# Substitutions in an antibody Fv against a putative quinol monooxygenase

The target was a putative quinol monooxygenase from Sphingomonadaceae, possibly a single domain of it.

Target sequence: MHALFLTHSSTPGRRDELEAVWRRHMMPAIDANDGHLVYIYSFGTDPDTVGAFQLYRSKEDADAFVQSPAYLAYLNEARPLLAHDPDVTILEPRWVKGA

Starting Fv, numbered sequentially along each chain: VH: QVQLQQSDAELVKPGASVKISCKASGYTFALSFFHWVKQKPEQGLEWIGYILLYDGGTKYNEKFKGKATLTADKSSSTAYMQLNSLTSEDSAVYFCKMWPFDYWGQGTTLTVSS VL: DIVMTQSQKFMSTSLGNRVSVTCKASQNIKNFLAWFQQKPGQSPKTLIYSASTRHSGVPDRFTGSGSGTDFTLTINNVQSEDLAEYFCQQTKSFPYTFGGGTKLEIK

Computed backbone of the complex, before any changes:
């Protein structure tokens, strides 16, 4: 198993637009991707912050998804809404409680 | 504007090794994948593999395992490809290509001459 | 490995004409296909990704179509600067593979 945590920061007041872009491109691709074991899309308490926790079946599946057409489409549409490039933390799961 | 600058052309003897570099400037995305591609005259393009800059993770075309070794230096945004045990079949132009947004380096010509 | 076939190695056309470059995959690759242009002495340049999406800055006379196994790059109103070799690449499965290329001559 392999995990990613991404933090996106929208420009002020544009987090809802950023979510709409994610729902258009990322949500359907994630839903269809067997390589995703868990995906949690969350708003931060900061009004411009989004956090996305992702648990993948393998690092290969993670690397393949982040190079997918859906991910590229998301980045292209999200970029003007972002204050900076997303922050990424790569994680090795040590224990998972899941169902 | 992102630019990928590759190291200069190499002329080497059979059996030697060479290390080709690809430096990205003007880009800061952490999930940057550097792909390497081989092109011989009269032959098409062959995908060698990629390296993820952030963690050094690699994926190789099985044809190039043992021939190519991919490394990266995150602090300088530079990817490297080492080619070992060179033969005339390794003579080609080698390109680096970055994902996302599909930037290409200028290519590095390798000539392996006996 | 997924074999990508460009059956026409050479094509010749005149300014202003329309040409179509074809690419066939040995198995279903959905829309995981890119088209590249390589002018003599230059590195490749991405024209199309996801089978039909133009890369930034690519003129709209370049269009990509197809899905599954059969793909087409269409160049409308061919210009002198379109003298190049055109490659397809699948990015569905490792190893990523390229078509053999199609050289376009402009007369």
């Amino acid at each position: 198993m392999h995990a990613l945590f991404l933090t996106h920061s929208s420009t002020p007041g544009r987090r809802d637009e950023l979510e709409a872009v994610w729902r258009r491109h990322m949500m359907p691709a994630i839903d269809a991707n067997d390589g995703h074991l868990v995906y949690i899309y969350s708003f931060g308490t900061d009004p411009d912050t989004v956090g996305a926790f992702q648990l993948y079946r393998s690092k290969e599946d993670a690397d393949a998804f982040v190079q997918s057409p859906a991910y590229l489409a998301y980045l292209n549409e999200a970029r003007p809404l972002l204050a900076h490039d997303p922050d990424v933390t790569i994680l090795e799961p040590r224990w998972v409680k899941g169902a | 504007q992102v630019q990928l600058q590759q190291s200069d052309a190499e002329l080497v003897k059979p059996g030697a090794s060479v290390k080709i570099s690809c430096k990205a400037s003007g880009y800061t995305f952490a999930l940057s994948f550097f792909h390497w591609v081989k092109q011989k005259p009269e032959q098409g393009l062959e995908w060698i593999g990629y390296i993820l800059l952030y963690d050094g993770g690699t994926k190789y075309n099985e044809k190039f395992k043992g021939k190519a070794t991919l490394t990266a230096d995150k602090s300088s945004s530079t990817a490297y490809m080492q080619l070992n045990s060179l033969t005339s079949e390794d003579s080609a132009v080698y390109f680096c290509k970055m994902w996302p947004f599909d930037y290409w380096g200028q290519g590095t010509t390798l000539t392996v001459s006996s | 490995d997924i074999v990508m076939t460009q059956s026409q190695k050479f094509m010749s056309t005149s300014l202003g004409n329309r040409v179509s470059v074809t690419c066939k995959a040995s198995q279903n690759i959905k829309n995981f296909l890119a088209w590249f242009q390589q002018k003599p002495g230059q590195s490749p340049k991405t024209l199309i990704y996801s089978a039909s999406t133009r890369h930034s800055g690519v003129p709209d006379r370049f269009t990509g179509s197809g899905s599954g196994t059969d793909f087409t790059l269409t160049i409308n109103n061919v210009q002198s600067e379109d003298l190049a070799e055109y490659f397809c690449q699948q990015t569905k499965s490792f190893p990523y593979t390229f078509g053999g290329g199609t050289k376009l001559e402009i007369k």

All structures and binding effects described here were computed, and none was measured.

## Step 1: heavy-chain L52K

Heavy-chain L52K was predicted to destabilize binding relative to the starting design, which remained the reference. The CDR-H2 leucine had only grazed target K59, D63 and I90, and with lysine the complex could not be modelled reliably. A positive charge may have been unwelcome beside target K59 and the hydrophobic I90, even with an aspartate nearby.

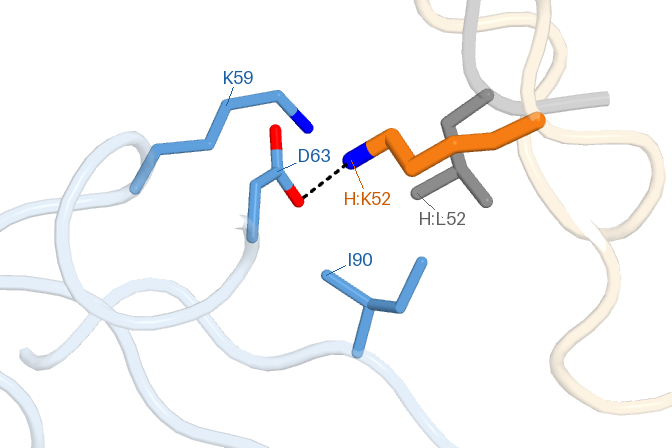
Heavy-chain L52K near target K59, D63 and I90, with the old side chain gray, the new one orange and target residues blue. In every panel, a dashed line is a polar contact in that particular model; the discussion ignores those that don't recur across predictions.

## Step 2: light-chain F94L

The prediction for light-chain F94L was enhanced binding, and the variant became the reference. Both side chains at this CDR-L3 position lay at the fringe of target E60. However, heavy-chain K59, already salt-bridged to E60, now also rested against it. The smaller leucine may have let that pair settle together.

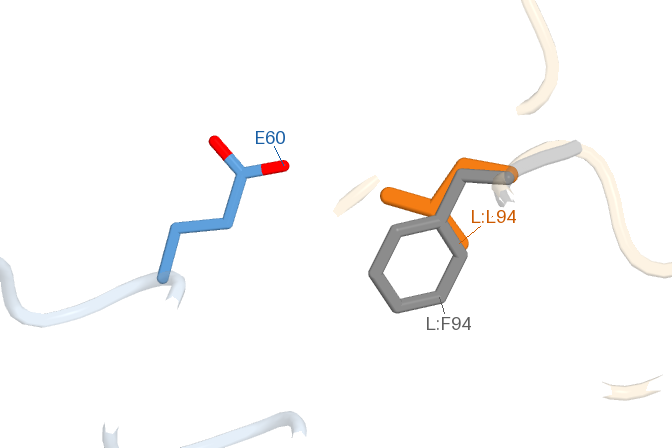
Light-chain F94L beside target E60.

## Step 3: heavy-chain F33K/F101M

For the binder carrying heavy-chain F33K/F101M, modelled association was strongly disfavored, and no dependable pose emerged. F33 in CDR-H1 had covered target D63, V66 and Q67, while F101 in CDR-H3 had lain along L72, L75, N76 and R79. Replacing two broad rings with flexible chains probably removed much of the packing against this helical surface, though the cost could not be divided between them.

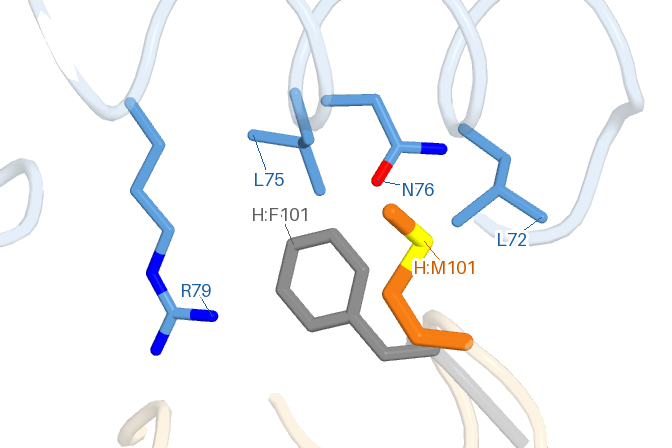
Heavy-chain F101M, laid onto the earlier design's pose, with target L72, L75, N76 and R79.

## Step 4: heavy-chain Y27E

Heavy-chain Y27E was computed to be neutral for binding, so the reference stood. The CDR-H1 tyrosine had leaned on target R79, whereas glutamate sat near the similarly charged D85. Losing a contact and bringing two acids together would usually be costly, so this position was perhaps exposed enough for water to screen the charges.

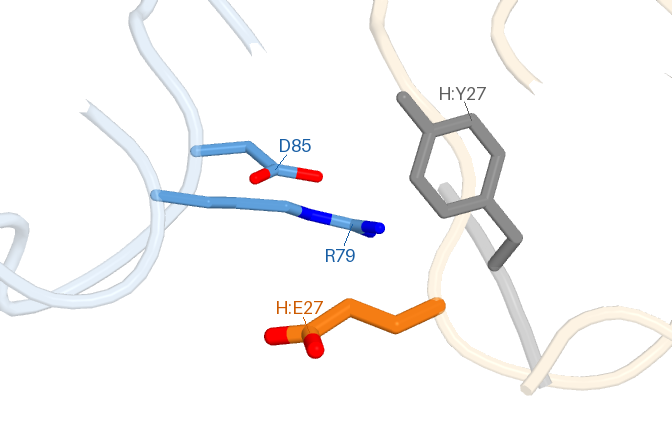
Heavy-chain Y27E with target R79 and D85.

## Step 5: heavy-chain Y27N/Y54V

Heavy-chain Y27N/Y54V did essentially nothing to predicted binding and was not kept. Asparagine gave up the tyrosine's contact with target R79 and found no lasting replacement. In CDR-H2, Y54 had rested on target I90, which the shorter valine scarcely reached. Neither ring appeared essential in this reference.

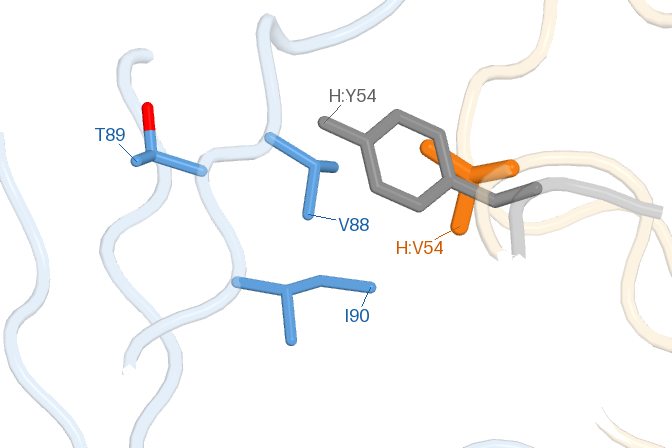
Heavy-chain Y54V beside target V88, T89 and I90.

## Step 6: heavy-chain L31G/light-chain L94G

With heavy-chain L31G/light-chain L94G, predicted association fell far below the reference, and the binder could not be placed with confidence. Heavy-chain L31 in CDR-H1 had made a hydrophobic contact with target V88, while light-chain L94 had only skimmed E60. Glycine removes the side chain and loosens the backbone. The lost V88 contact was the likelier cause, but the pair did not establish that.

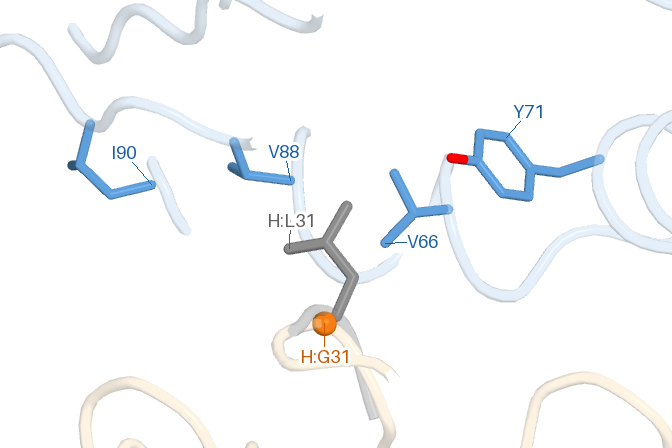
Heavy-chain L31G with target V66, Y71, V88 and I90.

## Step 7: light-chain Y49W/K92D

Light-chain Y49W/K92D was predicted to stabilize binding, and both substitutions entered the reference. Framework residue Y49 had touched target L72 and hydrogen-bonded to N76. Tryptophan lost that bond but spread across L72, A73 and N76, and light-chain N31 gained contact with target P69.

Position 92 in CDR-L3 had no persistent target contact as either lysine or aspartate. A larger ring on the helix was the visible explanation, although an indirect benefit from the charge reversal remained possible.

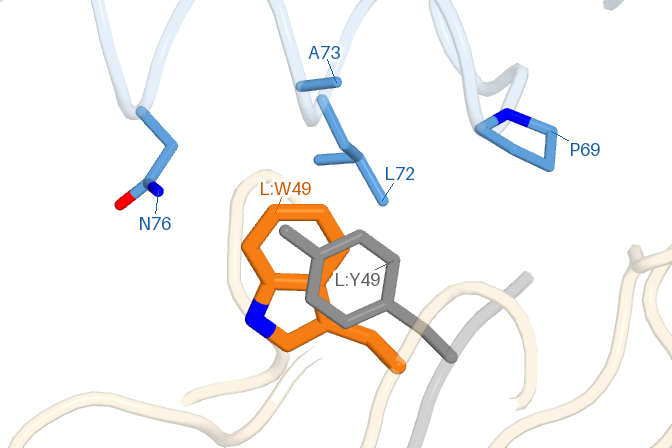
Light-chain Y49W with target P69, L72, A73 and N76.

## Step 8: heavy-chain F101S

Heavy-chain F101S reduced predicted binding and was dropped. Phenylalanine had covered target L72, L75 and N76, none of which the small, polar serine held. Heavy-chain W99 also lost target L75 and light-chain N31 lost P69, although heavy-chain F29 gained V88. The two target leucines seemed to need a large hydrophobic partner.

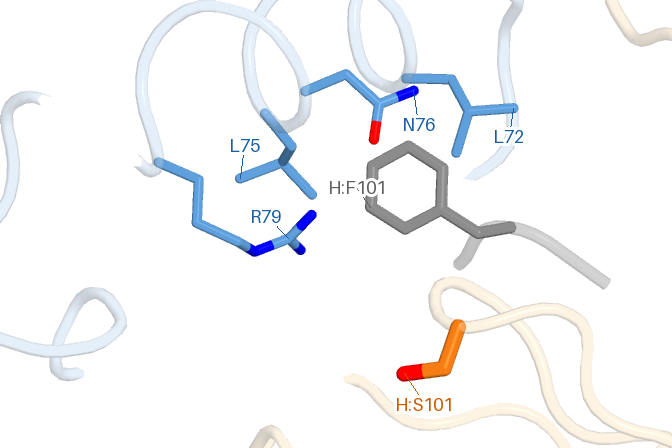
Heavy-chain F101S with target L72, L75, N76 and R79.

## Step 9: heavy-chain K59Y/light-chain N31L

For heavy-chain K59Y/light-chain N31L, computed association was disfavored, and the reference was retained. Tyrosine in CDR-H2 gave up the lysine's salt bridge to target E60, and leucine in CDR-L1 gave up the asparagine's contact with P69. Either loss could have mattered.

Heavy-chain Y50 gained a hydrogen bond to target D63, but heavy-chain T28 lost its bond to D85. Heavy-chain W99 and light-chain F32 also slipped from target L75 and S68, respectively.

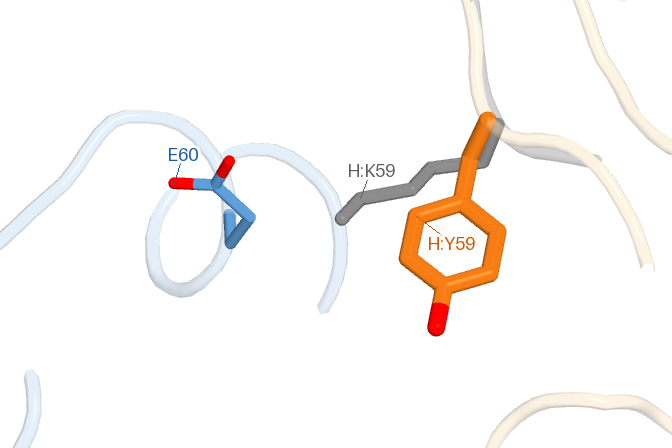
Heavy-chain K59Y beside target E60.

## Step 10: light-chain N31I

Light-chain N31I was predicted to be destabilizing and was set aside. Isoleucine did not maintain the asparagine's contact with target P69, and the same heavy-chain T28, heavy-chain W99 and light-chain F32 contacts disappeared as in step 9. New contacts from heavy-chain Y27 to target D85 and light-chain W49 to P69 evidently did not compensate. A branched hydrophobic residue may have suited this loop less well than a small polar one.

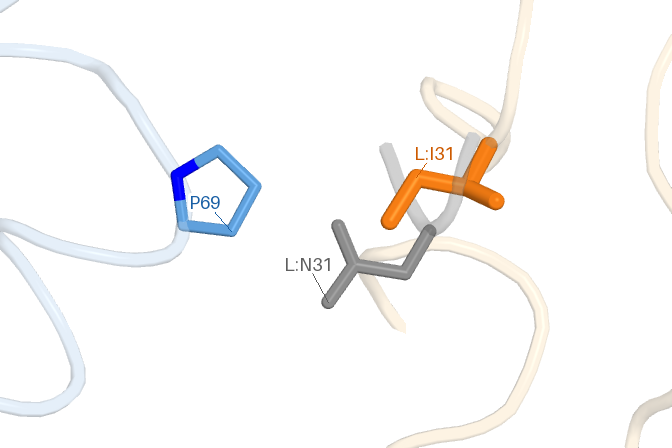
Light-chain N31I beside target P69.

## Step 11: heavy-chain T28K

Heavy-chain T28K sharply reduced predicted binding and was discarded. The CDR-H1 threonine had hydrogen-bonded to D85 in a target loop, and the lysine variant yielded no trustworthy pose. Lysine can pair with aspartate, but its charge sits at the end of a long chain that may have overshot a site suited to a short hydroxyl.

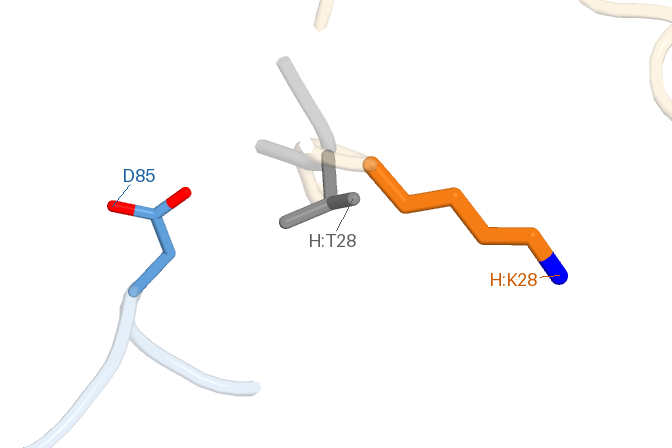
Heavy-chain T28K, laid onto the earlier design's pose, with target D85.

## Step 12: heavy-chain D55S

With heavy-chain D55S, modelled association was far weaker than for the reference, and the binder's placement became uncertain. The CDR-H2 aspartate had formed a salt bridge with target K59. Serine is shorter and uncharged, so the result suggested that this charge pair helped anchor the complex.

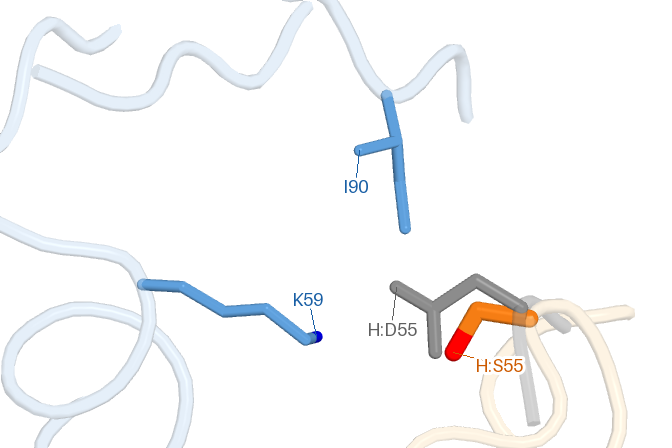
Heavy-chain D55S, laid onto the earlier design's pose, with target K59 and I90.

## Step 13: light-chain S50G

Light-chain S50G was computed to stabilize binding and became the reference. The CDR-L2 serine had pressed against target P69, which glycine only brushed. Neighboring light-chain W49 now reached P69 and released N76, while heavy-chain Y27 engaged target D85 as heavy-chain T28 lost its hydrogen bond there. Removing the small side chain may have made room for the tryptophan to meet the proline ring.

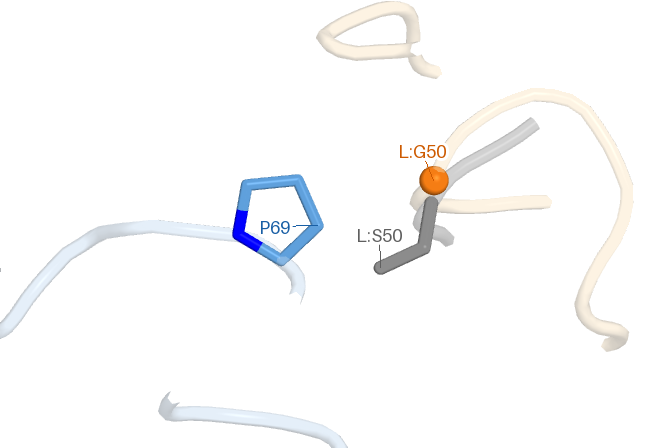
Light-chain S50G beside target P69.

## Step 14: light-chain F32Y

Light-chain F32Y left predicted binding about where it was and was not adopted. Both rings at this CDR-L1 position lay against target S68 and P69. The added hydroxyl made no new contact, suggesting that the ring did the work.

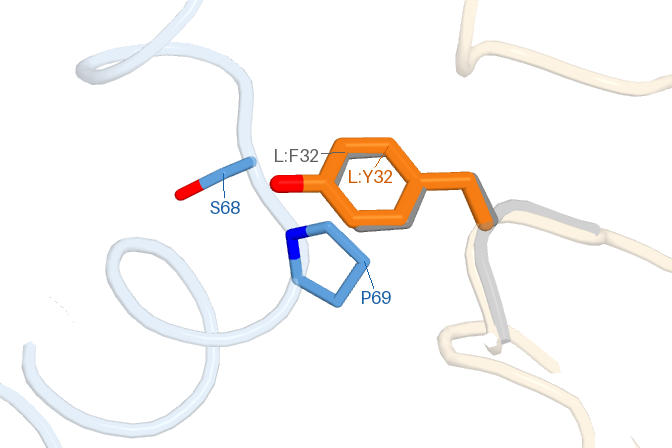
Light-chain F32Y with target S68 and P69.

## Step 15: heavy-chain Y27L/Y50T

For the binder carrying heavy-chain Y27L/Y50T, predicted association was disfavored, so neither substitution was kept. Y27 by then touched target R79 and D85 and hydrogen-bonded to D85, and leucine preserved none of this. In CDR-H2, Y50 had grazed target D63 and Q67, while threonine grazed only Q67. Heavy-chain T28 regained its bond to D85, and heavy-chain F29 picked up target Y71 and D85.

Since Y27 had been replaceable in steps 4 and 5, either its newer contacts had made it more valuable or Y50 mattered more than its light contacts implied.

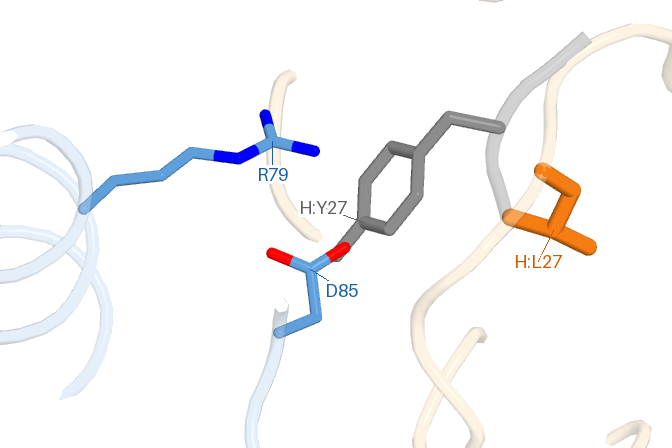
Heavy-chain Y27L with target R79 and D85.

## Step 16: light-chain N31L

Light-chain N31L, this time alone, was predicted to destabilize binding and was dropped. Asparagine and leucine each made only marginal contact with target P69, and elsewhere heavy-chain Y27 lost R79. The local contacts did not explain the decline, but it agreed with step 10 in favoring asparagine over a branched hydrophobic side chain.

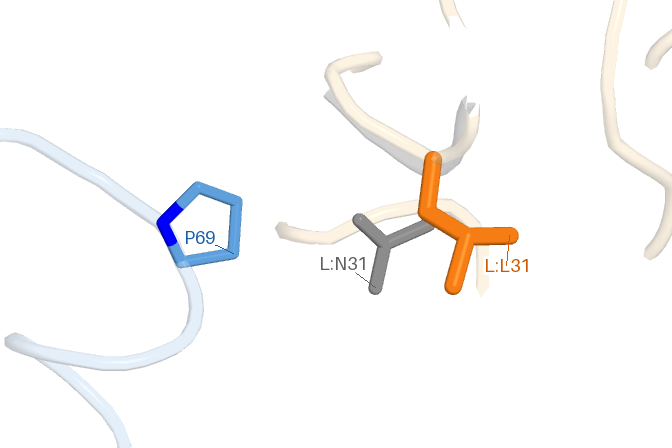
Light-chain N31L beside target P69.

## Step 17: light-chain F32L

The prediction for light-chain F32L was reduced binding, and the reference stayed. Leucine kept the phenylalanine's contact with target P69 but lost S68, and heavy-chain Y27 again lost R79. Together with the tolerated tyrosine in step 14, this suggested that a flat aromatic ring was needed to span both target residues.

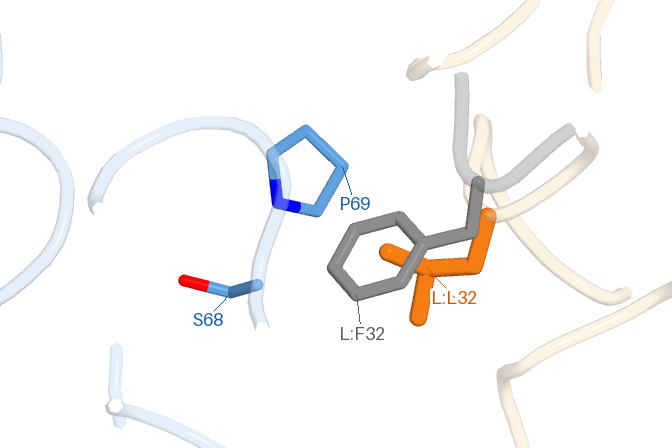
Light-chain F32L with target S68 and P69.

## Step 18: heavy-chain L31K

With heavy-chain L31K, computed association was strongly disfavored, and the substitution was not carried forward. Leucine had lain against target V66 and V88. Lysine kept V66 and formed a salt bridge with D63, but lost V88. Heavy-chain A30 also left V88, and heavy-chain Y27 left R79. The new charge pair apparently could not repay the lost hydrophobic contact, consistent with the glycine variant in step 6.

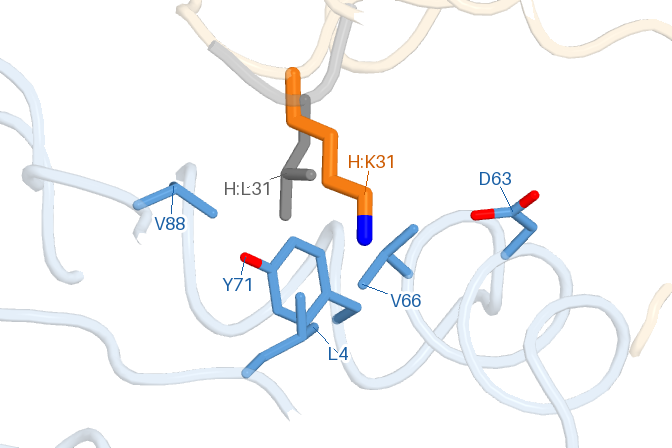
Heavy-chain L31K with target L4, D63, V66, Y71 and V88.

## The final design

The best design overall carried light-chain Y49W/S50G/K92D/F94L with an unchanged heavy chain. It was predicted to bind far better than the starting Fv, and its interface was modelled with confidence.

Final sequence: VH: QVQLQQSDAELVKPGASVKISCKASGYTFALSFFHWVKQKPEQGLEWIGYILLYDGGTKYNEKFKGKATLTADKSSSTAYMQLNSLTSEDSAVYFCKMWPFDYWGQGTTLTVSS VL: DIVMTQSQKFMSTSLGNRVSVTCKASQNIKNFLAWFQQKPGQSPKTLIWGASTRHSGVPDRFTGSGSGTDFTLTINNVQSEDLAEYFCQQTDSLPYTFGGGTKLEIK

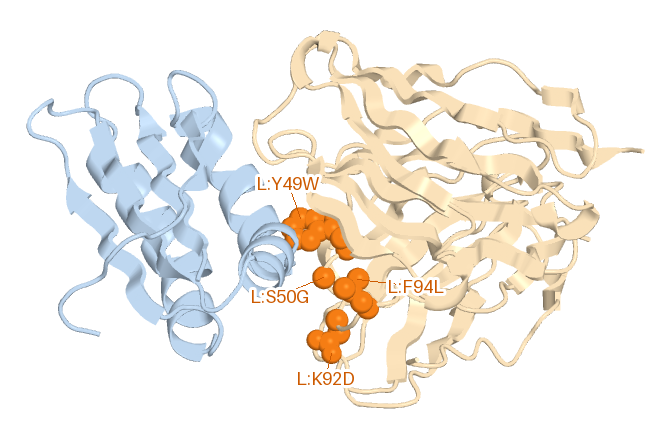
The final complex, with the target pale blue, the binder pale orange and side chains that differ from the start as orange spheres.

## What this target wants from a binder

The predictions favored large hydrophobic side chains across the target's helical face from V66 to R79. Heavy-chain F33, W99, P100 and F101 covered much of it, with heavy-chain H35 hydrogen-bonding to target Q67. Of these, only F101 was changed alone, and serine was a poor replacement. Heavy-chain F29, A30 and L31 gathered around target V88, where the models preferred leucine at position 31 even to a lysine that formed a salt bridge.

Around target P69, the predictions favored an aromatic ring at light-chain 32, asparagine at light-chain 31 and glycine at light-chain 50 beside W49, a tryptophan that had arrived together with D92. Leucine was preferred to phenylalanine at light-chain 94.

Among the charge pairs, an acid at heavy-chain 55 facing target K59 had the clearest support. The case for heavy-chain K59 facing target E60 rested on a double substitution. Heavy-chain Y27 and Y54 made hydrogen bonds in the final model but had been replaceable earlier.

The predictions argued against lysine at heavy-chain 28, 31 or 52, against removing the charge at heavy-chain 55, and against shrinking the rings at heavy-chain 101 or light-chain 32. They favored keeping the heavy-chain core intact and refining the fit of the light chain beside it.